Substitutions in a minibinder against a tRNA methyltransferase

The target was tRNA (guanine-N(7)-)-methyltransferase from Desulfoluna.

Target sequence: MAKKKLMRYEEIHNFPNVIYTEIVDAENRIVSRNWDEHAFEKAQDTVVEIGCGRGEYCIDLARRNPHKNYVGVDLKADRLYIGALKAKEEGLTNVMFVRIRVEYLIPFLGDQKLSEAWITFPDPYNRTVNGRKRLTAGTFLDVYRHIVEPGALLHLKTDDPTLYEFSLESLKENGAEILFHTNDLYSVTEELGDATAVQTTYEKRYIKEGRLIKYIRFCLN

Starting binder sequence: MSEEEKKEKERKELLEVLKDGVVQLKDRLNMLKNAINEGDIEKMKESSQKVKDTLQAMKFIIEDLEQ

The predicted pose of the binder on its target:
Amino acid sequence: MAKKKLMRYEEIHNFPNVIYTEIVDAENRIVSRNWDEHAFEKAQDTVVEIGCGRGEYCIDLARRNPHKNYVGVDLKADRLYIGALKAKEEGLTNVMFVRIRVEYLIPFLGDQKLSEAWITFPDPYNRTVNGRKRLTAGTFLDVYRHIVEPGALLHLKTDDPTLYEFSLESLKENGAEILFHTNDLYSVTEELGDATAVQTTYEKRYIKEGRLIKYIRFCLN
Amino acid sequence: MSEEEKKEKERKELLEVLKDGVVQLKDRLNMLKNAINEGDIEKMKESSQKVKDTLQAMKFIIEDLEQ
């Protein structure tokens, strides 16, 4: 019902595990709470999921890795509402969500550097005209390079073959070091940690539909 | 359902939510008007905040429609 959804959009302001931002007109500056006001309970390495949607992946990561902090980033408030509510109901204190455009993560994080980044099942933007919107396009790689620590691992998981091939090309063109990649993640014998250990409900559905899950591990030095 | 059909259905749903937002905004503006007529400052504060909440929700809905 439309009333239920309207209520979600109203309520998300009150969630302590959600940070939202507002861009003022002048020079696209961010007017919102800074990162320090929403510090995690524990000072530990912070990992980001870019385009987290409903947050299932970063919630599973946070559950498996209580010694790390996780930030799920997305633009769609009603998706973040679902993830934030789930994390709260599970009592997870090492995961937070930020409603922000990826381009604004640099000023938002300030001097904070992230130890690792996950880009999981992003919108592939399969039409060629939309290539610059892909989360592995060069302008986004520049953002990731600024916000992560030197040597940080970045991960892409996708079922989309066009995005996979685009991402390999984009990484090479933008000076990334590709450490590992596969067109079929679950056929490999290597130990790949959370890349294979974490499977969301939508990823399992893709596998049942016969889709291959592609994976790229890289650094942006 | 195709990805294009899913996106169109989601878009139509968000537009309906936005219409409900307009109705709620009208109701909350009436609440504020009544608080003003009564001279009740605490009710003015409460109803003014509710107007702001609806506007912020509608802003988020519009931003989601842009995606």
């Amino acid at each position: 019902m439309a009333k239920k959804k309207l209520m979600r959009y109203e309520e998300i302001h009150n969630f302590p595990n959600v940070i939202y931002t507002e861009i003022v007109d002048a020079e696209n500056r961010i007017v919102s709470r800074n990162w320090d006001e929403h510090a995690f309970e524990k000072a530990q390495d912070t990992v980001v999921e870019i385009g987290c949607g409903r947050g299932e992946y970063c919630i599973d990561l946070a559950r498996r890795n209580p010694h790390k902090n996780y930030v799920g980033v997305d633009l769609k408030a009603d998706r973040l509402y679902i993830g934030a509510l789930k994390a709260k109901e599970e009592g997870l204190t090492n995961v937070m969500f930020v409603r922000i455009r990826v381009e604004y993560l640099i000023p938002f994080l300030g001097d904070q550097k992230l130890s690792e980044a996950w880009i999981t099942f992003p919108d592939p933007y399969n039409r060629t005209v939309n290539g610059r919107k892909r989360l592995t396009a060069g302008t986004f790689l520049d953002v990731y390079r600024h916000i992560v620590e030197p040597g940080a691992l970045l991960h892409l998981k996708t079922d989309d073959p066009t995005l996979y091939e685009f991402s390999l090309e984009s990484l090479k063109e933008n000076g990334a070091e590709i450490l590992f990649h596969t067109n079929d993640l679950y056929s490999v014998t290597e130990e790949l940690g959370d890349a294979t250990a974490v499977q969301t409900t939508y990823e399992k559905r893709y596998i049942k539909e016969g889709r291959l899950i592609k994976y790229i591990r890289f650094c942006l030095n | 359902m195709s990805e294009e059909e899913k996106k169109e259905k989601e878009r139509k749903e968000l537009l309906e939510v936005l219409k409900d937002g307009v109705v709620q905004l009208k109701d909350r503006l009436n609440m504020l008007k009544n608080a003003i007529n009564e001279g009740d400052i605490e009710k003015m504060k409460e109803s003014s905040q509710k107007v702001k909440d609806t506007l912020q929700a509608m802003k988020f809905i519009i931003e989601d429609l842009e995606q």

All structures and binding outcomes here were computational predictions, and none was measured.

The first variant made Q67Y at the binder's tail, where Gln67 lay against target Leu75 and Lys76. It ranked level with the starting design, which remained the working design. The tyrosine kept only the Leu75 contact, so a ring seemed to offer little here.

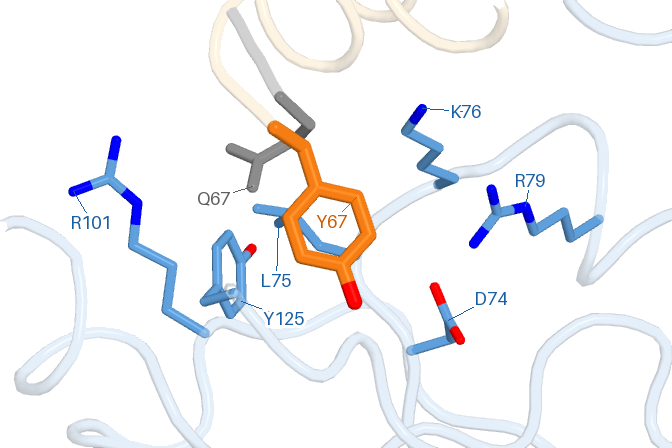
Q67Y near target Leu75 and Lys76, with the old side chain in gray, the new one in orange and target residues in blue. In every panel, a dashed line is a polar contact in that particular model; the text follows the consensus of the predictions, so the two can differ.

D20E+D64E lengthened two acidic side chains. Asp20, in the first helix, grazed target Ala2, Lys3 and Leu6. Asp64, in the second, hydrogen-bonded to target Tyr9 and rested against Lys76, near the like charge of Asp78. The variant ranked far better and became the working design. Glu20 settled against the residues it had grazed, while Glu64 kept the old contacts and reached Leu75 and the Ala77 backbone. Extra reach probably helped, though either substitution could have been responsible.

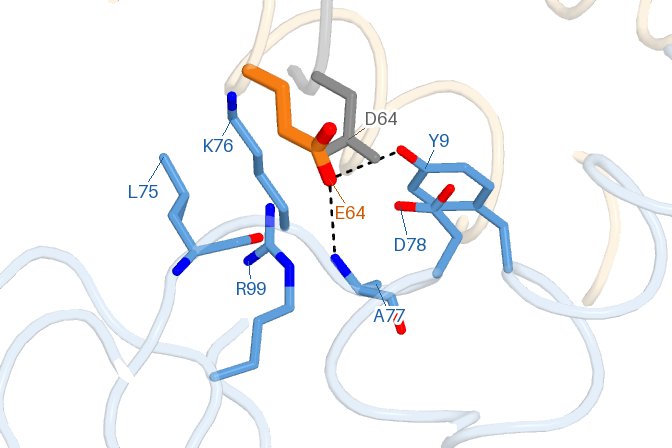
D64E with target Tyr9, Leu75, Lys76, Ala77 and Asp78.

D53L+E64R replaced Asp53, a second-helix residue hydrogen-bonded to target His13, and reversed the charge of Glu64. This pair ranked worse. Leu53 still touched His13 but could not hydrogen-bond. Arg64 formed a salt bridge with target Asp78, yet brought positive charge near Lys76 and lost Leu75 and Ala77. The new ion pair apparently did not repay the combined losses.

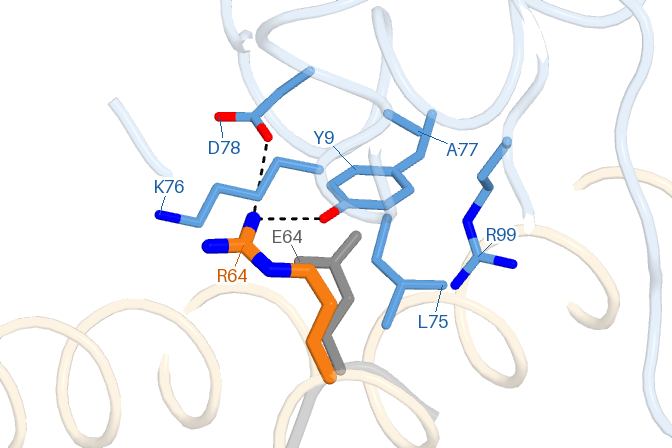
E64R with target Tyr9, Lys76, Ala77 and Asp78.

R28Y+Q56L changed Arg28, which formed a salt bridge from the first helix to target Glu10, and Gln56, which leaned from the second onto target Tyr20. The ranking barely moved. Tyr28 found no stable partner, while Leu56 touched both His13 and Tyr20. Either the effects offset each other or neither mattered much.

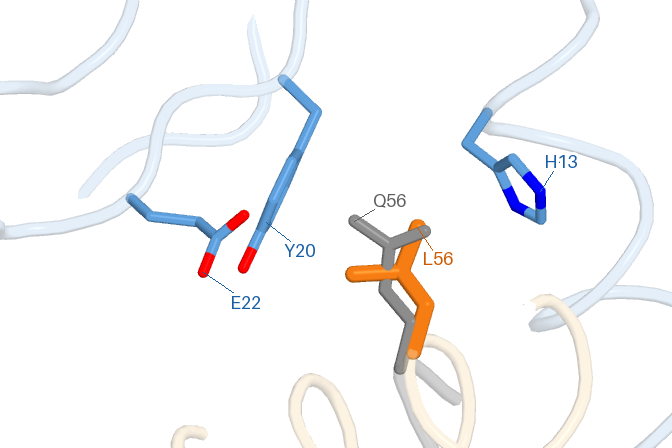
Q56L with target His13, Tyr20 and Glu22.

R28Q tested the same arginine, and its bridge to target Glu10, alone. It too ranked about the same. Gln28 made no lasting contact, suggesting that the bridge was dispensable.

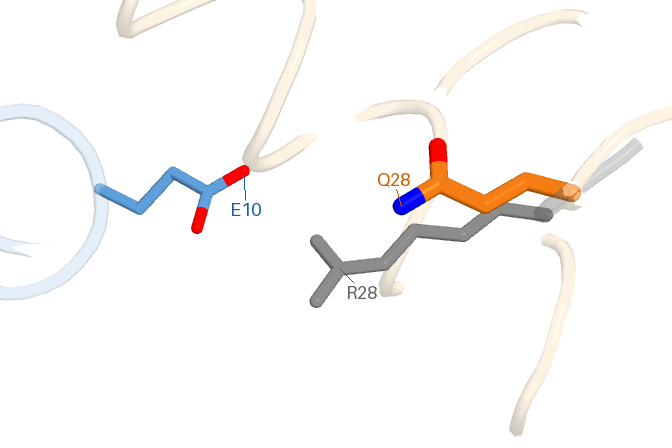
R28Q with target Glu10.

E10M+E63D altered an acid on each helix. Binder Glu10 paired with target Lys76 and Arg79, while Glu63 paired with Arg99 and Arg101 and touched Ile23. The variant ranked worse. Met10 only brushed the target, and Asp63 kept both salt bridges but lost Ile23. Lost charge at position 10 or shorter reach at 63 could explain the drop.

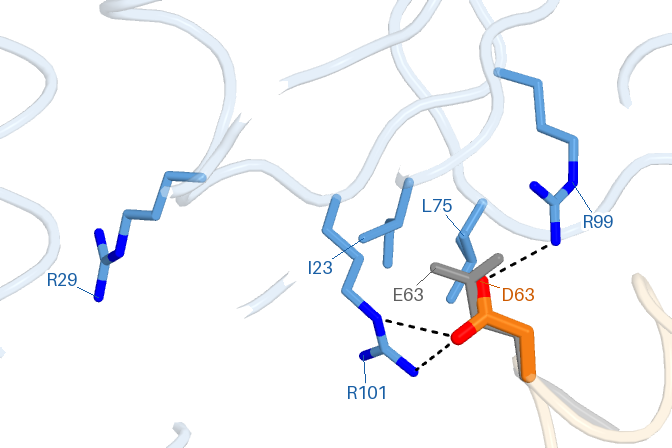
E63D with target Ile23, Arg99 and Arg101.

E3Q+E66A neutralized acids near the binder's ends. Glu3 had no consistent target contact, and Glu66 formed a salt bridge with target Arg101. The result ranked alongside the working design. Gln3 skimmed target Asp123 and Pro124, and Ala66 hardly reached Arg101, so this bridge also looked expendable.

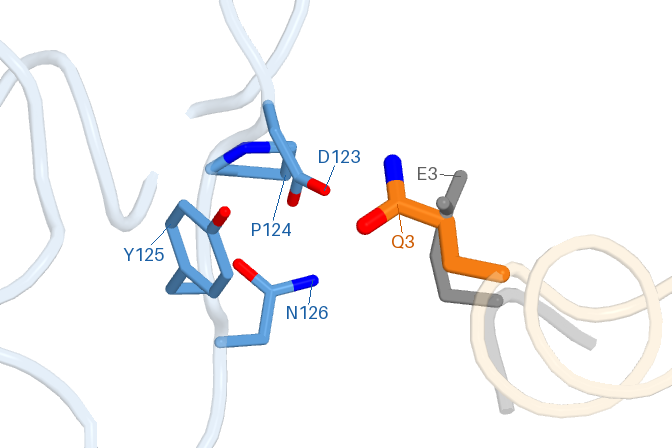
E3Q with target Asp123, Pro124, Tyr125 and Asn126.

A57V enlarged a second-helix alanine that sat against target Tyr9 and Glu10. It ranked far worse. Valine touched the same residues, but binder Thr54 lost its hydrogen bond to target Glu10. The branched side chain probably crowded a spot where the two helices approached closely.

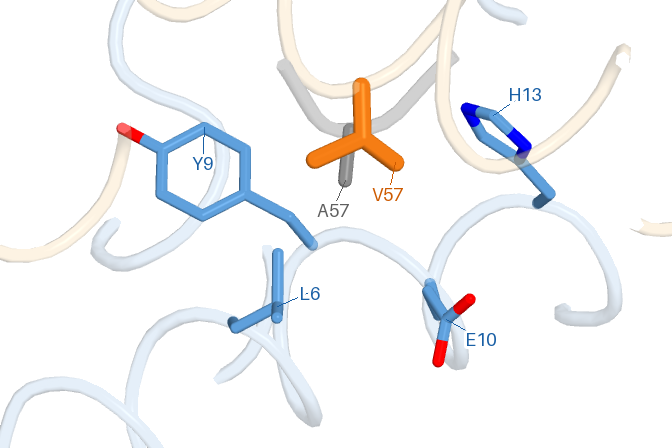
A57V with target Leu6, Tyr9, Glu10 and His13.

L14Y+E63Y put tyrosines in place of first-helix Leu14, which brushed target Lys5 and Tyr9, and Glu63, the partner of Arg99 and Arg101. This combination ranked worse. Both rings made only glancing contact, and the salt bridges from position 63 vanished, along with several from the first helix. The lost charge pairing was a plausible cause, though Tyr14 may have contributed.

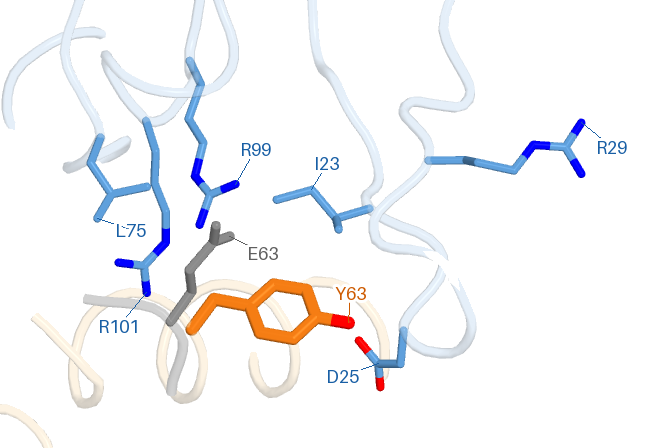
E63Y with target Ile23, Leu75, Arg99 and Arg101.

E10L+E64R replaced binder Glu10, paired with target Lys76 and Arg79, and Glu64, hydrogen-bonded to Tyr9 and the Ala77 backbone. The variant ranked far worse, and no reliable bound arrangement was predicted. Removing two acids and adding a positive charge near Lys76 may have made the surfaces electrostatically incompatible.

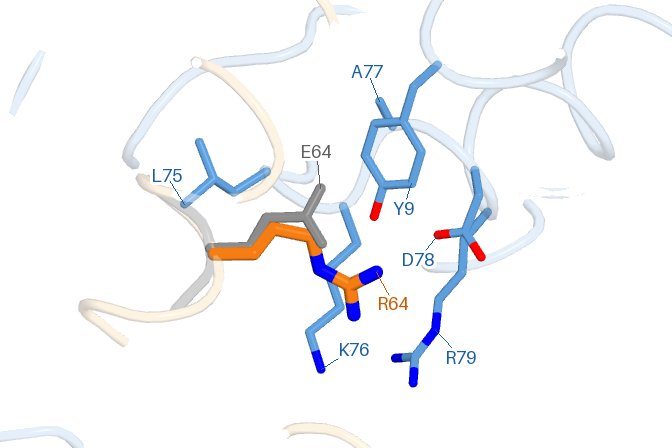
E64R, with the variant laid onto the earlier design's pose, near target Tyr9, Lys76, Asp78 and Arg79.

V17D+F60D exchanged two hydrophobic residues for acids. Val17, in the first helix, nestled against target Ala2, Lys5 and Leu6, and Phe60, in the second, against Tyr9, Tyr20 and Arg99. The pair ranked worse. Asp17 bridged to Lys5 but lost Ala2 and Leu6, while Asp60 gained hydrogen bonds to His13 and Tyr20 and a bridge to Arg99. Charged groups must shed water to enter an interface, and the new bonds may not have covered that cost.

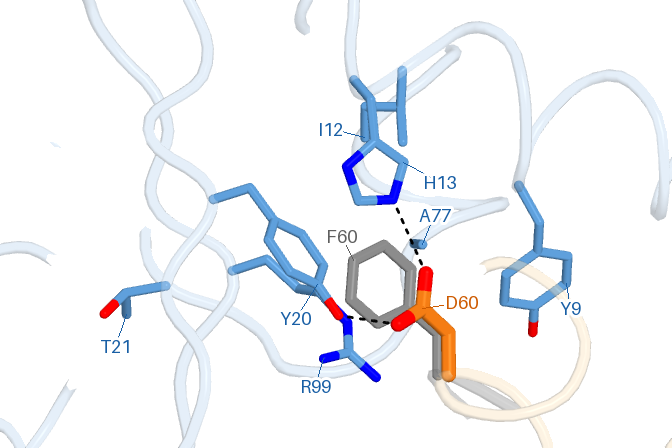
F60D with target Tyr9, His13, Tyr20 and Arg99.

Q24R changed a first-helix glutamine that touched target Leu6 and hydrogen-bonded to target Glu10. It ranked better and was carried forward. Arginine kept the Leu6 contact and turned the hydrogen bond into a salt bridge, while binder Phe60 gained contact with Ile12 and His13. A long side chain with a positive tip seemed well suited to a leucine beside an acid.

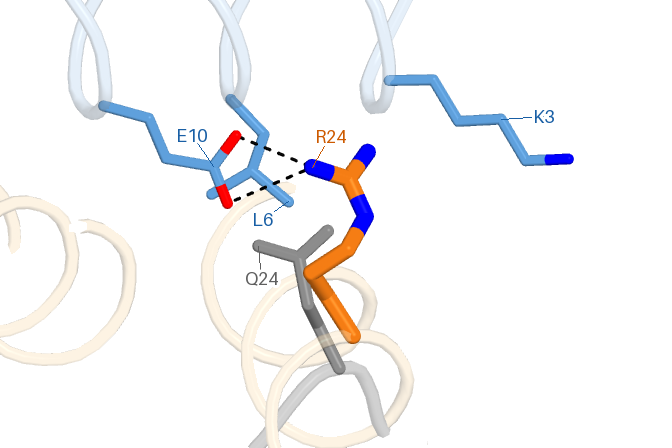
Q24R with target Lys3, Leu6 and Glu10.

E63L removed the acid that now touched target Leu75 and paired with Arg99 and Arg101. On its own, it ranked far worse. Leu63 retained only a backbone hydrogen bond to Arg101, and binder Phe60 and Glu64 lost their bonds to Arg99. Glu63 therefore appeared to hold this part of the interface together.

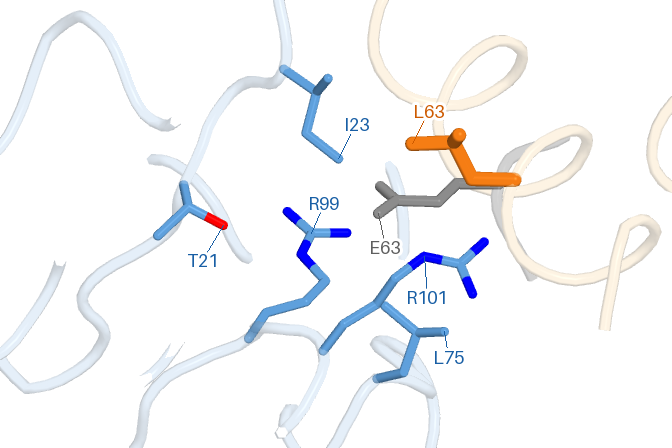
E63L with target Leu75, Arg99 and Arg101.

A57F placed an aromatic ring where Ala57 met target Tyr9 and Glu10. The ranking was far worse, and the binder could not be placed on the target with confidence. As with valine, lack of room was the likely reason.

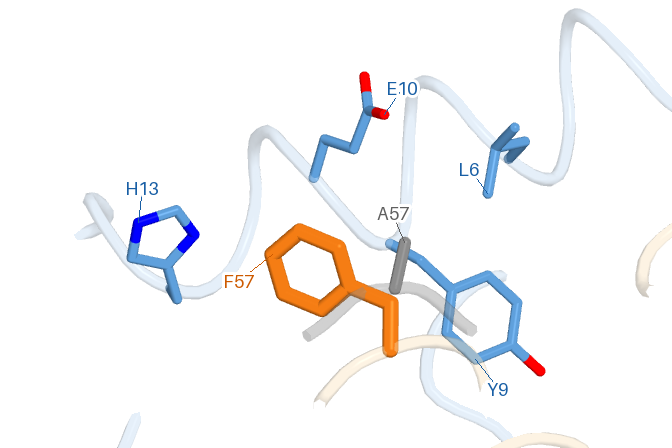
A57F with target Leu6, Tyr9, Glu10 and His13.

V17Q put a longer, polar side chain where Val17 lay against target Ala2, Lys5 and Leu6. This variant ranked far worse. Gln17 hydrogen-bonded to the Leu6 backbone, but the binder shifted, and its Lys7 lost hold of target Asp123 and Tyr125. Glutamine probably could not fit the compact site in the original arrangement.

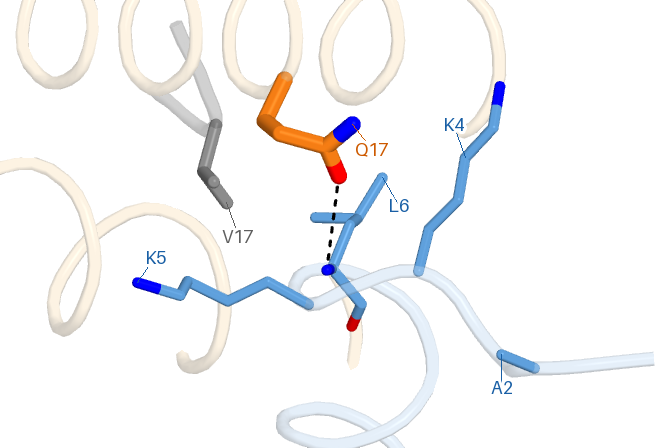
V17Q with target Ala2, Lys4, Lys5 and Leu6.

V17T+A57G revisited Val17, beside target Ala2, Lys5 and Leu6, and Ala57, beside Tyr9 and Glu10. The pair ranked better and became the working design. Threonine, shaped much like valine, kept Lys5 and Leu6, while glycine only lightly touched its neighbors. Binder Arg24 now lay against target Glu10, and binder Glu3 reached Tyr125 and Asn126. Less bulk at 57 may have eased the fit, but neither substitution was tried alone.

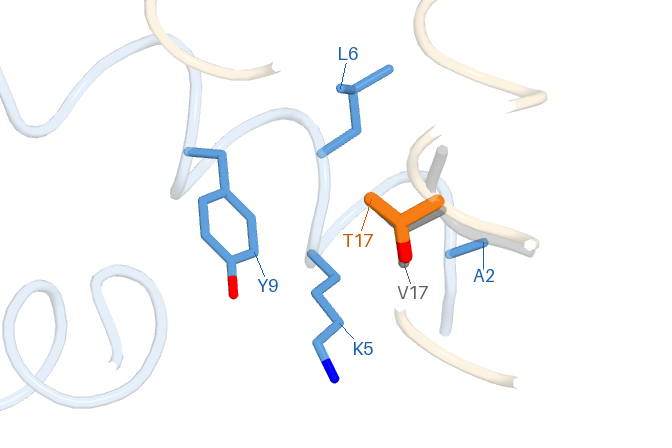
V17T with target Ala2, Lys5, Leu6 and Tyr9.

E16Q+E64M neutralized first-helix Glu16, which barely reached target Ala2, and Glu64, which bonded to Tyr9, the Ala77 backbone and now Arg99. It ranked far worse and yielded no dependable model of the complex. Methionine could not reproduce those polar bonds, making it the likelier cause, although Gln16 could not be excluded.

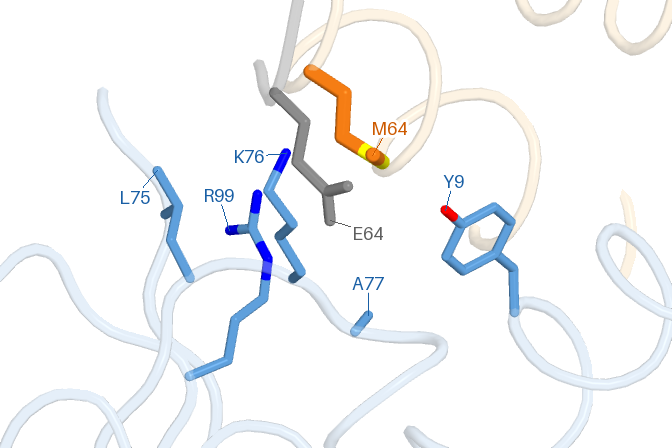
E64M with target Tyr9, Lys76, Ala77 and Arg99.

K7N shortened a first-helix lysine that paired with target Asp123 and rested on Tyr125. The ranking was essentially unchanged, and the substitution was not kept. Asn7 made no persistent contact, so the lysine's interactions with this loop seemed to add little.

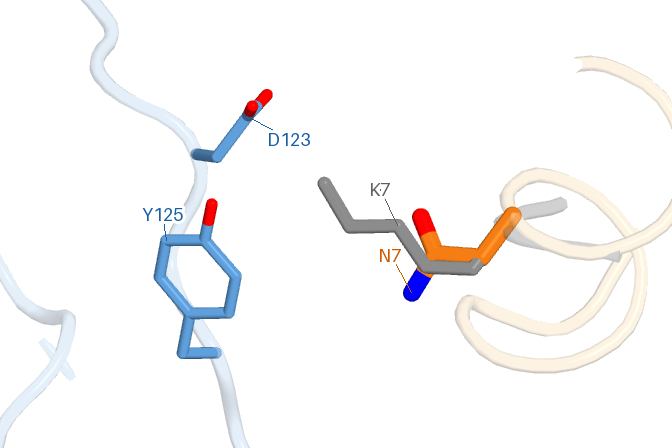
K7N with target Asp123 and Tyr125.

The best design overall carried V17T+D20E+Q24R+A57G+D64E. It ranked far better than the start, and its interface was predicted with confidence.

Final binder sequence: MSEEEKKEKERKELLETLKEGVVRLKDRLNMLKNAINEGDIEKMKESSQKVKDTLQGMKFIIEELEQ

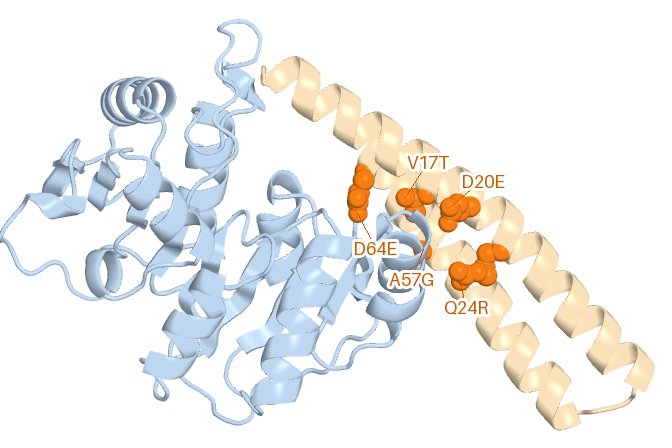
The final complex, with the target in pale blue, the binder in pale orange and side chains that differ from the start as orange spheres.

The predictions favored a close fit against the target helix bearing Lys5, Leu6, Tyr9 and Glu10. That meant glycine or alanine at binder position 57, a compact uncharged residue such as threonine or valine at 17, and arginine at 24 to span target Leu6 and Glu10. Phe60 lay among target Tyr9, Ile12, His13 and Tyr20, though it was never changed alone.

They also favored acids facing the target's basic residues. The clearest case was Glu63, beside target Arg99 and Arg101. Glu64, which reached Tyr9, the Ala77 backbone and Arg99, was supported only by paired substitutions, as were binder Glu10, facing Lys76 and Arg79, and Glu20, near the target's N-terminus.

Not every salt bridge counted, since those from binder positions 7, 28 and 66 could be lost with little predicted effect. The changes to avoid were added bulk at 57, a long or charged side chain at 17, and loss of the glutamate at 63 or, probably, at 64.